# A nanobody against a bacterial DUF2190 family protein

Target sequence: MANVPWQGKIIKANDDGTIYMKPGSAGGVESGMEFAVYSEGEDLIDPDTGLSLGSEEKKIGKIKVVQDIGDGKACKAIVISGSGFETGNLVRVK

Starting nanobody sequence: QVQLQESGGGLVQAGGSLRLSCAASGYTDFIRVMGWYRQAPGKEREFVAAITRSGSALYADSVKGRFTISRDNAKNTVYLQMNSLKPEDTAVYYCAATVHLYEPKVYWGQGTQVTVSS

A model of the two together, with the target as the first chain:
């Protein structure tokens, strides 16, 4: 069987430290869970193959889930540490 | 998983044009780079063109000036406009997409035949 590692995405980051992200409970997210958040640089293309080498990633902080939203499609979280959260940032277990 | 479906291939006379399309479906939220490759009979698959999420494109030397890659991120679709086609462009054209989770993973389409007659 093929497995896809869990990875979420920031939907919106507010100035008051509240965060909306996807998924919510439909993707196994529960209140109290903590996640690391990463920003990304530009996509890197191998000039010899045309394939992606990924992008430079930087851990920018951590968030804690506080509320399920949209019937589990999304959730609300608060910032525990870090700054500079933006729409599209990656959300991971660690 | 990501599924890729190419379309737009066919038979064309030298000097003609074709436009290929490739639509991605499934787990598309983390698609990064999309591209086109081709494989002629008896040859290895070769790079044709690639495009980033921001629209930056890279081309193989053999197609520069004749082929244009573009993408519609909202539709998760990549296109290849092929102009001034030559018999040596005859190949099966494959779409590729890189999904970035923890590590990049490349998904491939099934291919579409392009045949350029002299």
């Amino acid at each position: 069987m093929a497995n896809v590692p869990w990875q979420g995405k920031i939907i919106k980051a507010n100035d008051d430290g509240t965060i909306y992200m996807k998924p919510g409970s439909a993707g196994g997210v529960e209140s109290g869970m903590e996640f690391a958040v990463y920003s990304e640089g530009e996509d890197l293309i191998d000039p010899d193959t045309g394939l992606s080498l990924g992008s430079e990633e930087k851990k920018i902080g951590k968030i804690k889930v506080v509320q399920d939203i949209g019937d589990g499609k999304a959730c609300k979280a608060i910032v525990i540490s870090g700054s500079g959260f933006e729409t599209g940032n990656l959300v991971r277990v660690k | 998983q990501v599924q890729l479906q190419e379309s737009g291939g066919g038979l064309v006379q030298a000097g003609g044009s074709l436009r290929l399309s490739c639509a991605a479906s499934g787990y598309t939220d983390f698609i990064r780079v999309m591209g086109w490759y081709r494989q002629a009979p008896g040859k290895e698959r070769e790079f044709v063109a690639a495009i980033t999420r921001s629209g930056s494109a890279l081309y193989a030397d053999s197609v520069k000036g004749r082929f244009t890659i573009s993408r519609d991120n909202a539709k998760n679709t990549v296109y290849l406009q092929m102009n001034s086609l030559k018999p040596e462009d005859t190949a099966v054209y494959y779409c590729a997409a890189t999904v970035h989770l923890y590590e990049p993973k490349v998904y491939w389409g099934q291919g579409t035949q392009v045949t350029v007659s002299s």

The site spans the target's N-terminal residues M1 to K9, nearby K22 and L90, and a long stretch from E40 to S55 that begins acidic and continues through hydrophobic and small polar residues. Both chains are numbered sequentially, without an antibody numbering scheme. All structures and outcomes here are computed, so real binding may differ.

## CDR2 and CDR3 along the target's long loop

What happens with T to G at position 52 and T to M at position 98? The pair is predicted to stabilize the complex. In CDR2, binder G52 gives up most of threonine's packing on target D43 and I45. In CDR3, M98 extends a contact with target S52 to include G50 and L51, plausibly because it is long and nonpolar. Neither substitution is tested alone, and both carry forward.

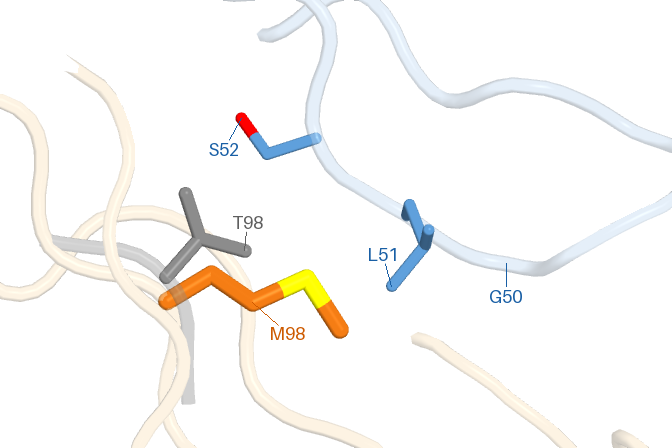
T to M at position 98 beside target G50, L51 and S52, with the old side chain gray, the new one orange and target residues blue. Throughout, dashed lines are the polar contacts of just the one model drawn; a bond that most other predictions lack is treated as absent in the text.

How does Y to H at position 102 fare? Predicted affinity is essentially unchanged. Either ring rests against target P5, suggesting that this CDR3 contact does not need tyrosine specifically. The design keeps Y102.

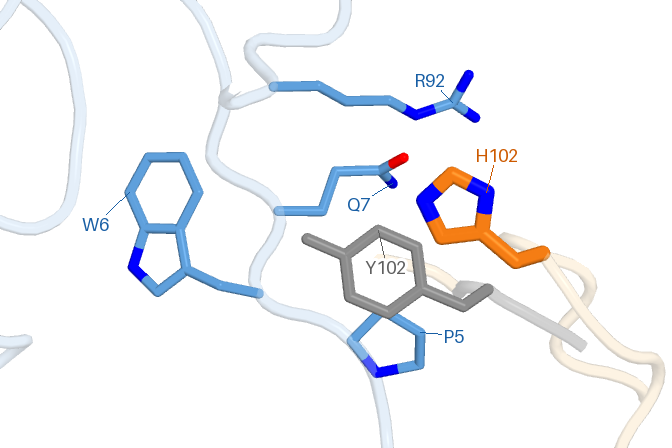
Y to H at position 102, with target P5, W6, Q7 and R92.

What about V to I at position 33, M to D at position 98 and H to R at position 100? This mutant is less likely to bind, by the model, and has no reliable placement on the target. Binder V33 in CDR1 had packed against target D43, I45 and S52, and M98 against G50 to S52, while H100 made only light contact. No single cause can be identified, and all three are dropped.

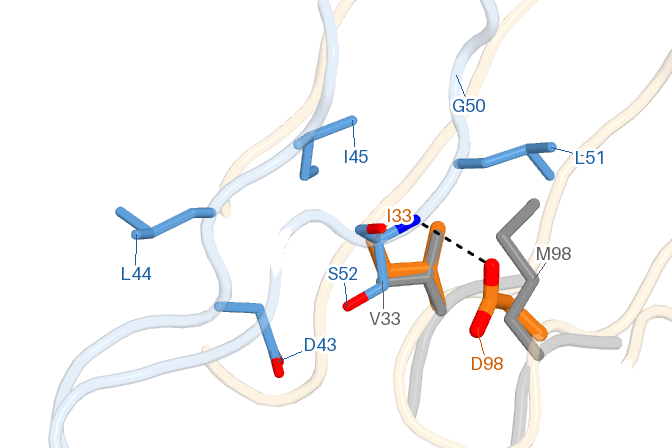
V to I at position 33 and M to D at position 98, with target D43 to I45 and G50 to S52.

What does P to L at position 104 do? Predicted affinity is higher. The CDR3 proline has no consistent target contact, whereas leucine just reaches target L51 and S52. That small hydrophobic contact may help, as may a freer backbone. L104 joins the best design so far.

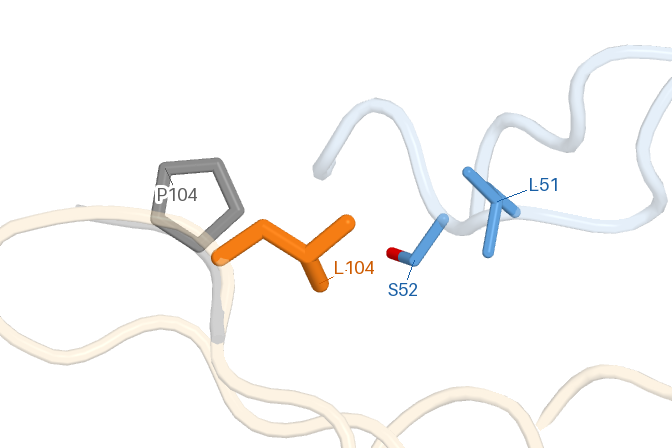
P to L at position 104, near target L51 and S52.

What follows from R to K at position 32, S to Y at position 56 and L to G at position 101? Together they are predicted to stabilize the complex, and all are kept. In CDR1, lysine retains the salt bridge to target E40 and hydrogen bond to S55, shedding both a bridge to E57 and a like-charge approach to R92. Binder Y56, like serine, only grazes target I45. With glycine at 101, neighboring Y102 gains packing and a backbone-to-backbone hydrogen bond with target N3. The credit cannot be divided.

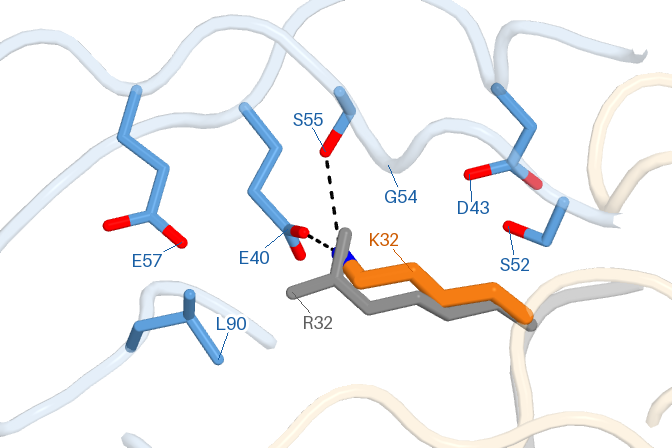
R to K at position 32, with target residues including E40, D43, S55 and E57.

How does the complex respond to H to I at position 100? Predicted affinity is much lower. In the best design so far, this CDR3 histidine packs along target S52 to G54 and hydrogen bonds to the S52 side chain and the backbone of S52 and G54. Isoleucine's side chain cannot form such bonds and makes only glancing contact, which probably explains the loss. H100 stays.

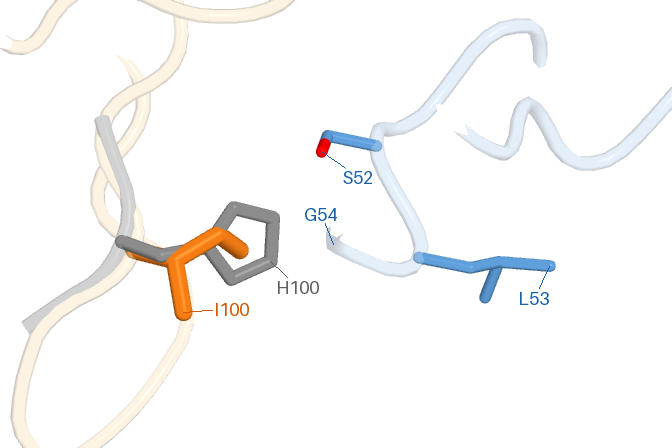
H to I at position 100, against target S52, L53 and G54.

## CDR1 and the central contacts

What is the effect of Y to R at position 27? It is predicted to destabilize the complex greatly and is discarded. The CDR1 tyrosine brushes target Q7, and arginine brushes M1 instead. Binder H100 also loses its hydrogen bond to the target S52 backbone, but these small changes do not readily explain so large an effect.

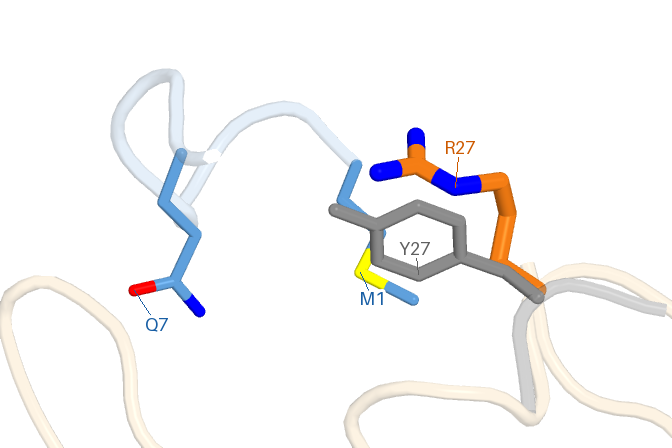
Y to R at position 27, near target M1 and Q7.

And M to N at position 98? By the model, this mutant is less likely to bind. Asparagine hydrogen bonds to the target S52 backbone but gives up methionine's packing on L51. Meanwhile, binder H100 loses its own bond to that backbone and its contact with target L53. The new polar contact seems a poor trade, and M98 remains.

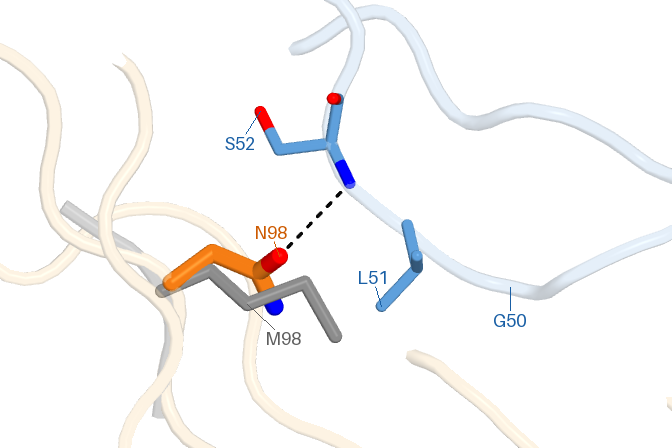
M to N at position 98, beside target G50, L51 and S52.

What comes of A to F at position 50, L to E at position 58 and H to F at position 100? Predicted affinity falls sharply, and the model cannot place the mutant with confidence. In CDR2, A50 had packed on target I45 and G50, and L58 on I45 and P47. Added bulk, a charge beside hydrophobic residues and the removal of histidine's hydrogen bonds could each contribute. None is kept.

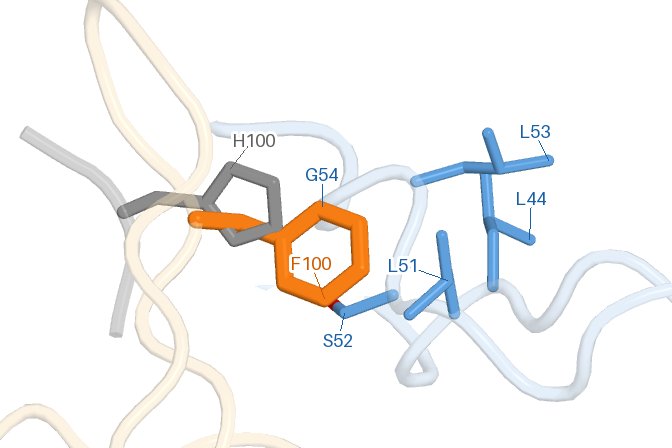
H to F at position 100, with the mutant laid onto the earlier design's pose beside target L44 and L51 to G54.

How does F to Y at position 30 compare? It is predicted to destabilize the complex. The CDR1 phenylalanine packs against target Q7, G8, K9 and L90, while tyrosine retains only a faint contact with Q7. The added hydroxyl may not fit this patch, and F30 stays.

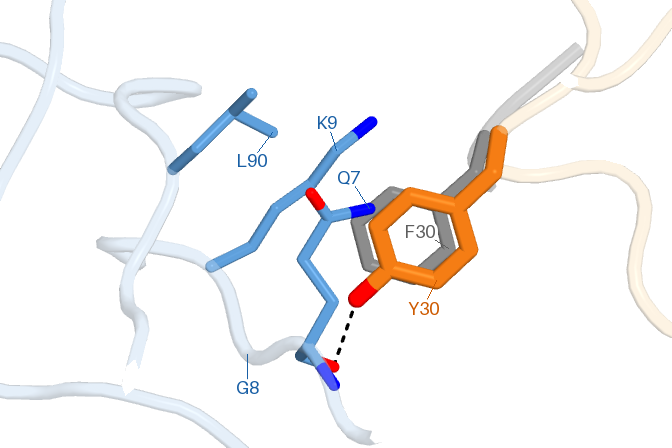
F to Y at position 30, with target Q7, G8, K9 and L90.

What results from G to R at position 52 with Y to V at position 56? The mutant is far less likely to bind, by the model. Arginine packs on target E42 and I45 and hydrogen bonds to the D43 backbone, but binder R53 loses its backbone bond to D43 and A50 loses contact with target G50. Position 56 remains peripheral. Crowding at 52 is plausible but not isolated, and both substitutions are dropped.

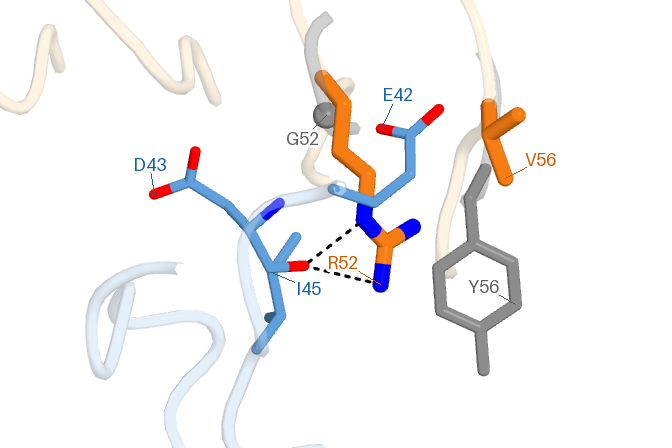
G to R at position 52 and Y to V at position 56, with target E42, D43 and I45.

Now what about F to I at position 30? Predicted affinity is lower, so phenylalanine is retained. Isoleucine makes no lasting contact where the ring had covered target Q7 to K9 and L90. Taken with the tyrosine result, this suggests that the patch selects phenylalanine's particular shape, beyond being simply hydrophobic or aromatic.

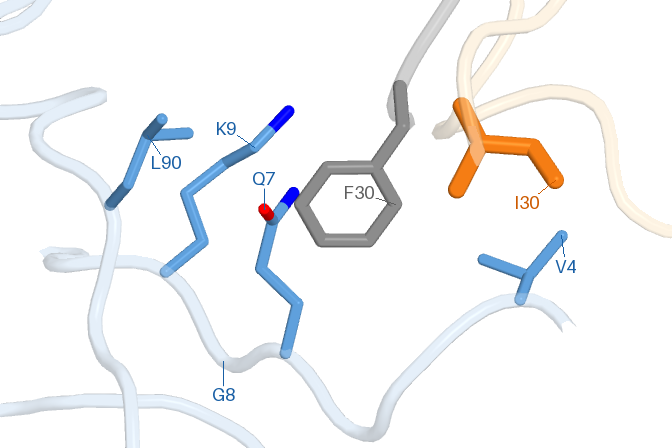
F to I at position 30, with target V4, Q7, G8, K9 and L90.

## The acidic patch and its neighbors

What happens with R to Y at position 53? The model predicts a strongly destabilized complex. This CDR2 arginine forms salt bridges with target E40 and D43. Tyrosine preserves the backbone hydrogen bond to D43 but has no positive charge to pair with either acid, the likely reason for the drop. R53 stays.

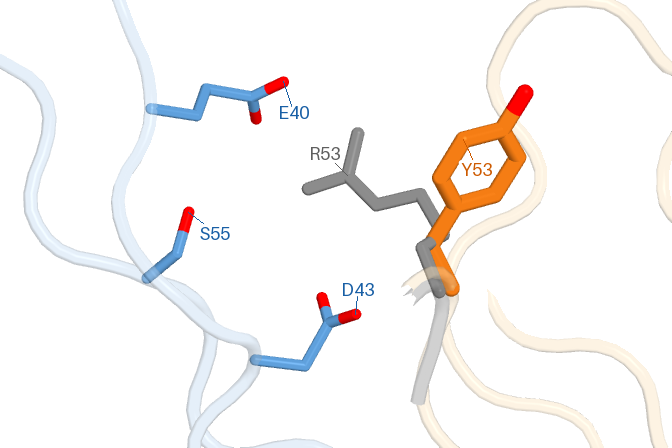
R to Y at position 53, facing target E40, D43 and S55.

How do K to R at position 32 and M to D at position 98 fare together? Predicted affinity is far lower, and neither carries forward. Arginine keeps the bridge to target E40 but loses the S55 hydrogen bond and approaches positively charged K9. Aspartate, like asparagine earlier, trades packing on target L51 for a bond to the S52 backbone, while binder H100 loses its contacts with S52. Either substitution could be costly.

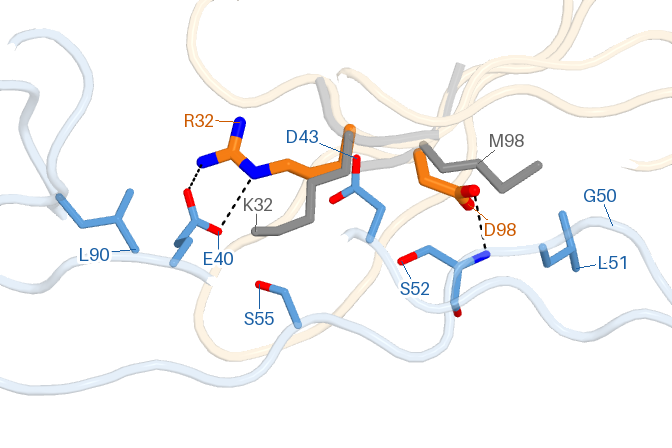
K to R at position 32 and M to D at position 98, with target residues including E40, L51, S52 and S55.

What does R to L at position 53 do? Binding becomes much less likely, by the model. Again the backbone bond to target D43 survives and both salt bridges vanish. Binder K32 picks up a bridge to D43, apparently without making up the difference. Two unlike neutral replacements now point to the value of charge here, and arginine remains.

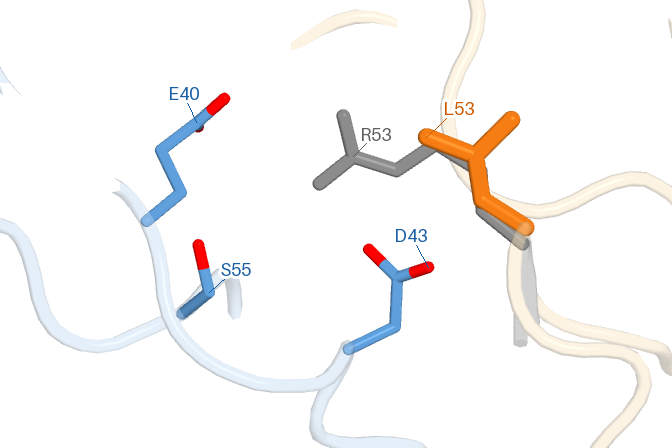
R to L at position 53, facing target E40, D43 and S55.

## CDR3 at the target's N terminus, and CDR2 at D43

What follows from K to R at position 32 with G to P at position 101? The pair is predicted to destabilize the complex severely. Arginine again loses the bond to target S55 and sits near K9. Proline grazes target Q7 and R92 in place of glycine's N3 to P5, and binder Y102 loses its backbone bond with target N3. This mutant cannot separate the two effects, and both substitutions are discarded.

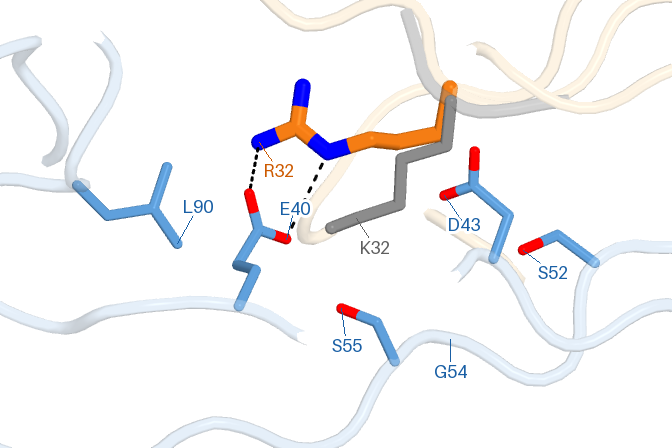
K to R at position 32, with target residues including E40, D43, S55 and L90.

How does K to Q at position 105 turn out? Predicted affinity rises, and the substitution is kept. The CDR3 lysine has no persistent target contact, whereas glutamine packs against target N3. Binder Y27 also gains packing on target M1 and a hydrogen bond to Q7. A neutral amide may let the target's N terminus settle closer.

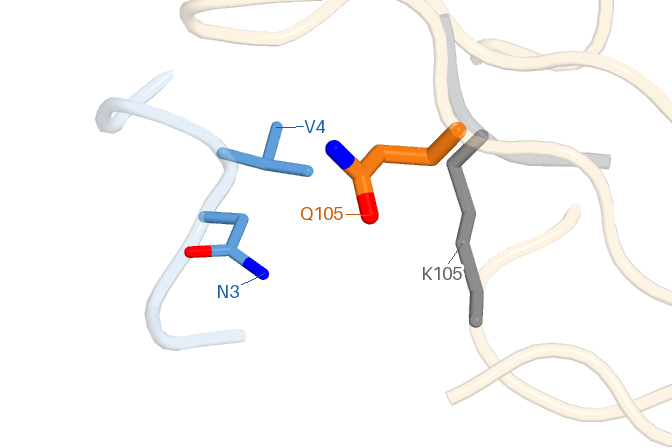
K to Q at position 105, near target N3 and V4.

What is the effect of G to H at position 52? Predicted affinity is much lower. Histidine packs on and hydrogen bonds to target D43, but binder R53 loses its packing and backbone bond there, and binder S54 loses its bond to target E42. As with arginine at 52, a bulky side chain appears to displace its neighbors' contacts. Glycine stays.

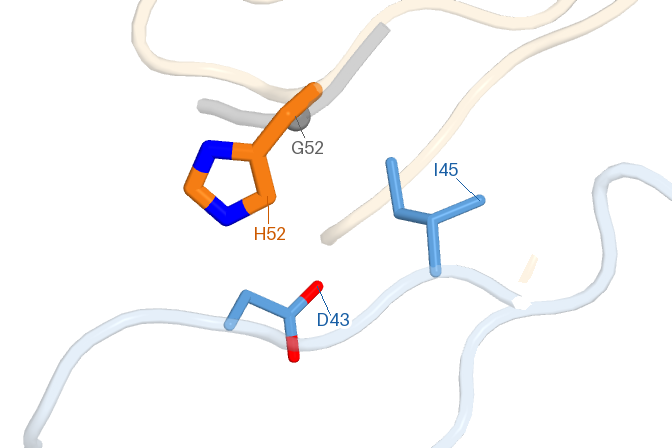
G to H at position 52, beside target D43 and I45.

What about G to P at position 101 alone? It is predicted to destabilize the complex greatly and is not kept. Proline packs against target P5, Q7 and R92, yet binder Y102 again loses its backbone bond with target N3, and Y27 loses its bond to Q7. Proline's rigid backbone probably reshapes CDR3. It could therefore account for the earlier paired loss, leaving the effect of arginine at 32 unresolved.

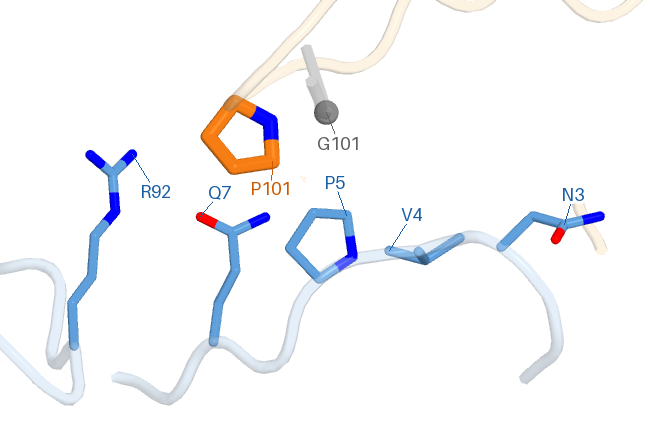
G to P at position 101, with target N3, V4, P5, Q7 and R92.

## What the target favors

The best design overall carries K32, G52, Y56, M98, G101, L104 and Q105. Its interface is modelled with confidence, and its predicted affinity is far higher than that of the starting nanobody.

Final sequence: QVQLQESGGGLVQAGGSLRLSCAASGYTDFIKVMGWYRQAPGKEREFVAAIGRSGYALYADSVKGRFTISRDNAKNTVYLQMNSLKPEDTAVYYCAAMVHGYELQVYWGQGTQVTVSS

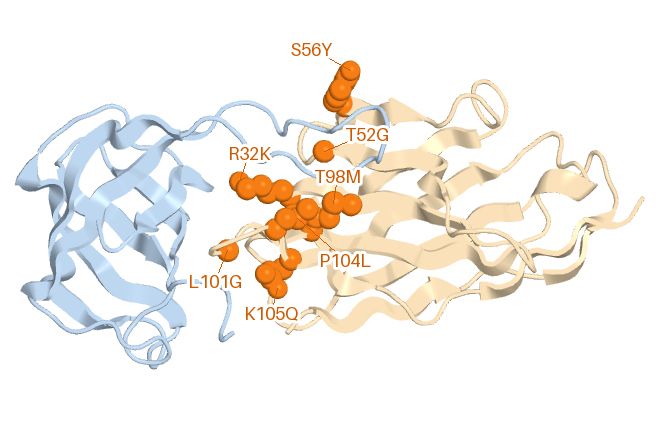
The whole final complex, with the target pale blue, the binder pale orange and side chains that differ from the start as orange spheres.

The predictions favor positive charge facing target E40 and D43, most clearly from binder R53, with K32 alongside. Along target L51 to G54, they favor a hydrogen-bonding histidine at 100 and nonpolar side chains at 98 and 104. Phenylalanine at 30 suits the patch formed by target Q7 to K9 and L90. The target's N terminus is well served by binder Y27, Q105 and a ring at 102, with a flexible glycine at 101.

In the model, the substitutions to avoid are neutral residues at 53, bulky ones at 52, short polar ones at 98, hydrophobic ones at 100, proline at 101, arginine at 27, and tyrosine or isoleucine at 30. A new contact tends to be a poor bargain when it costs neighboring residues their hydrogen bonds.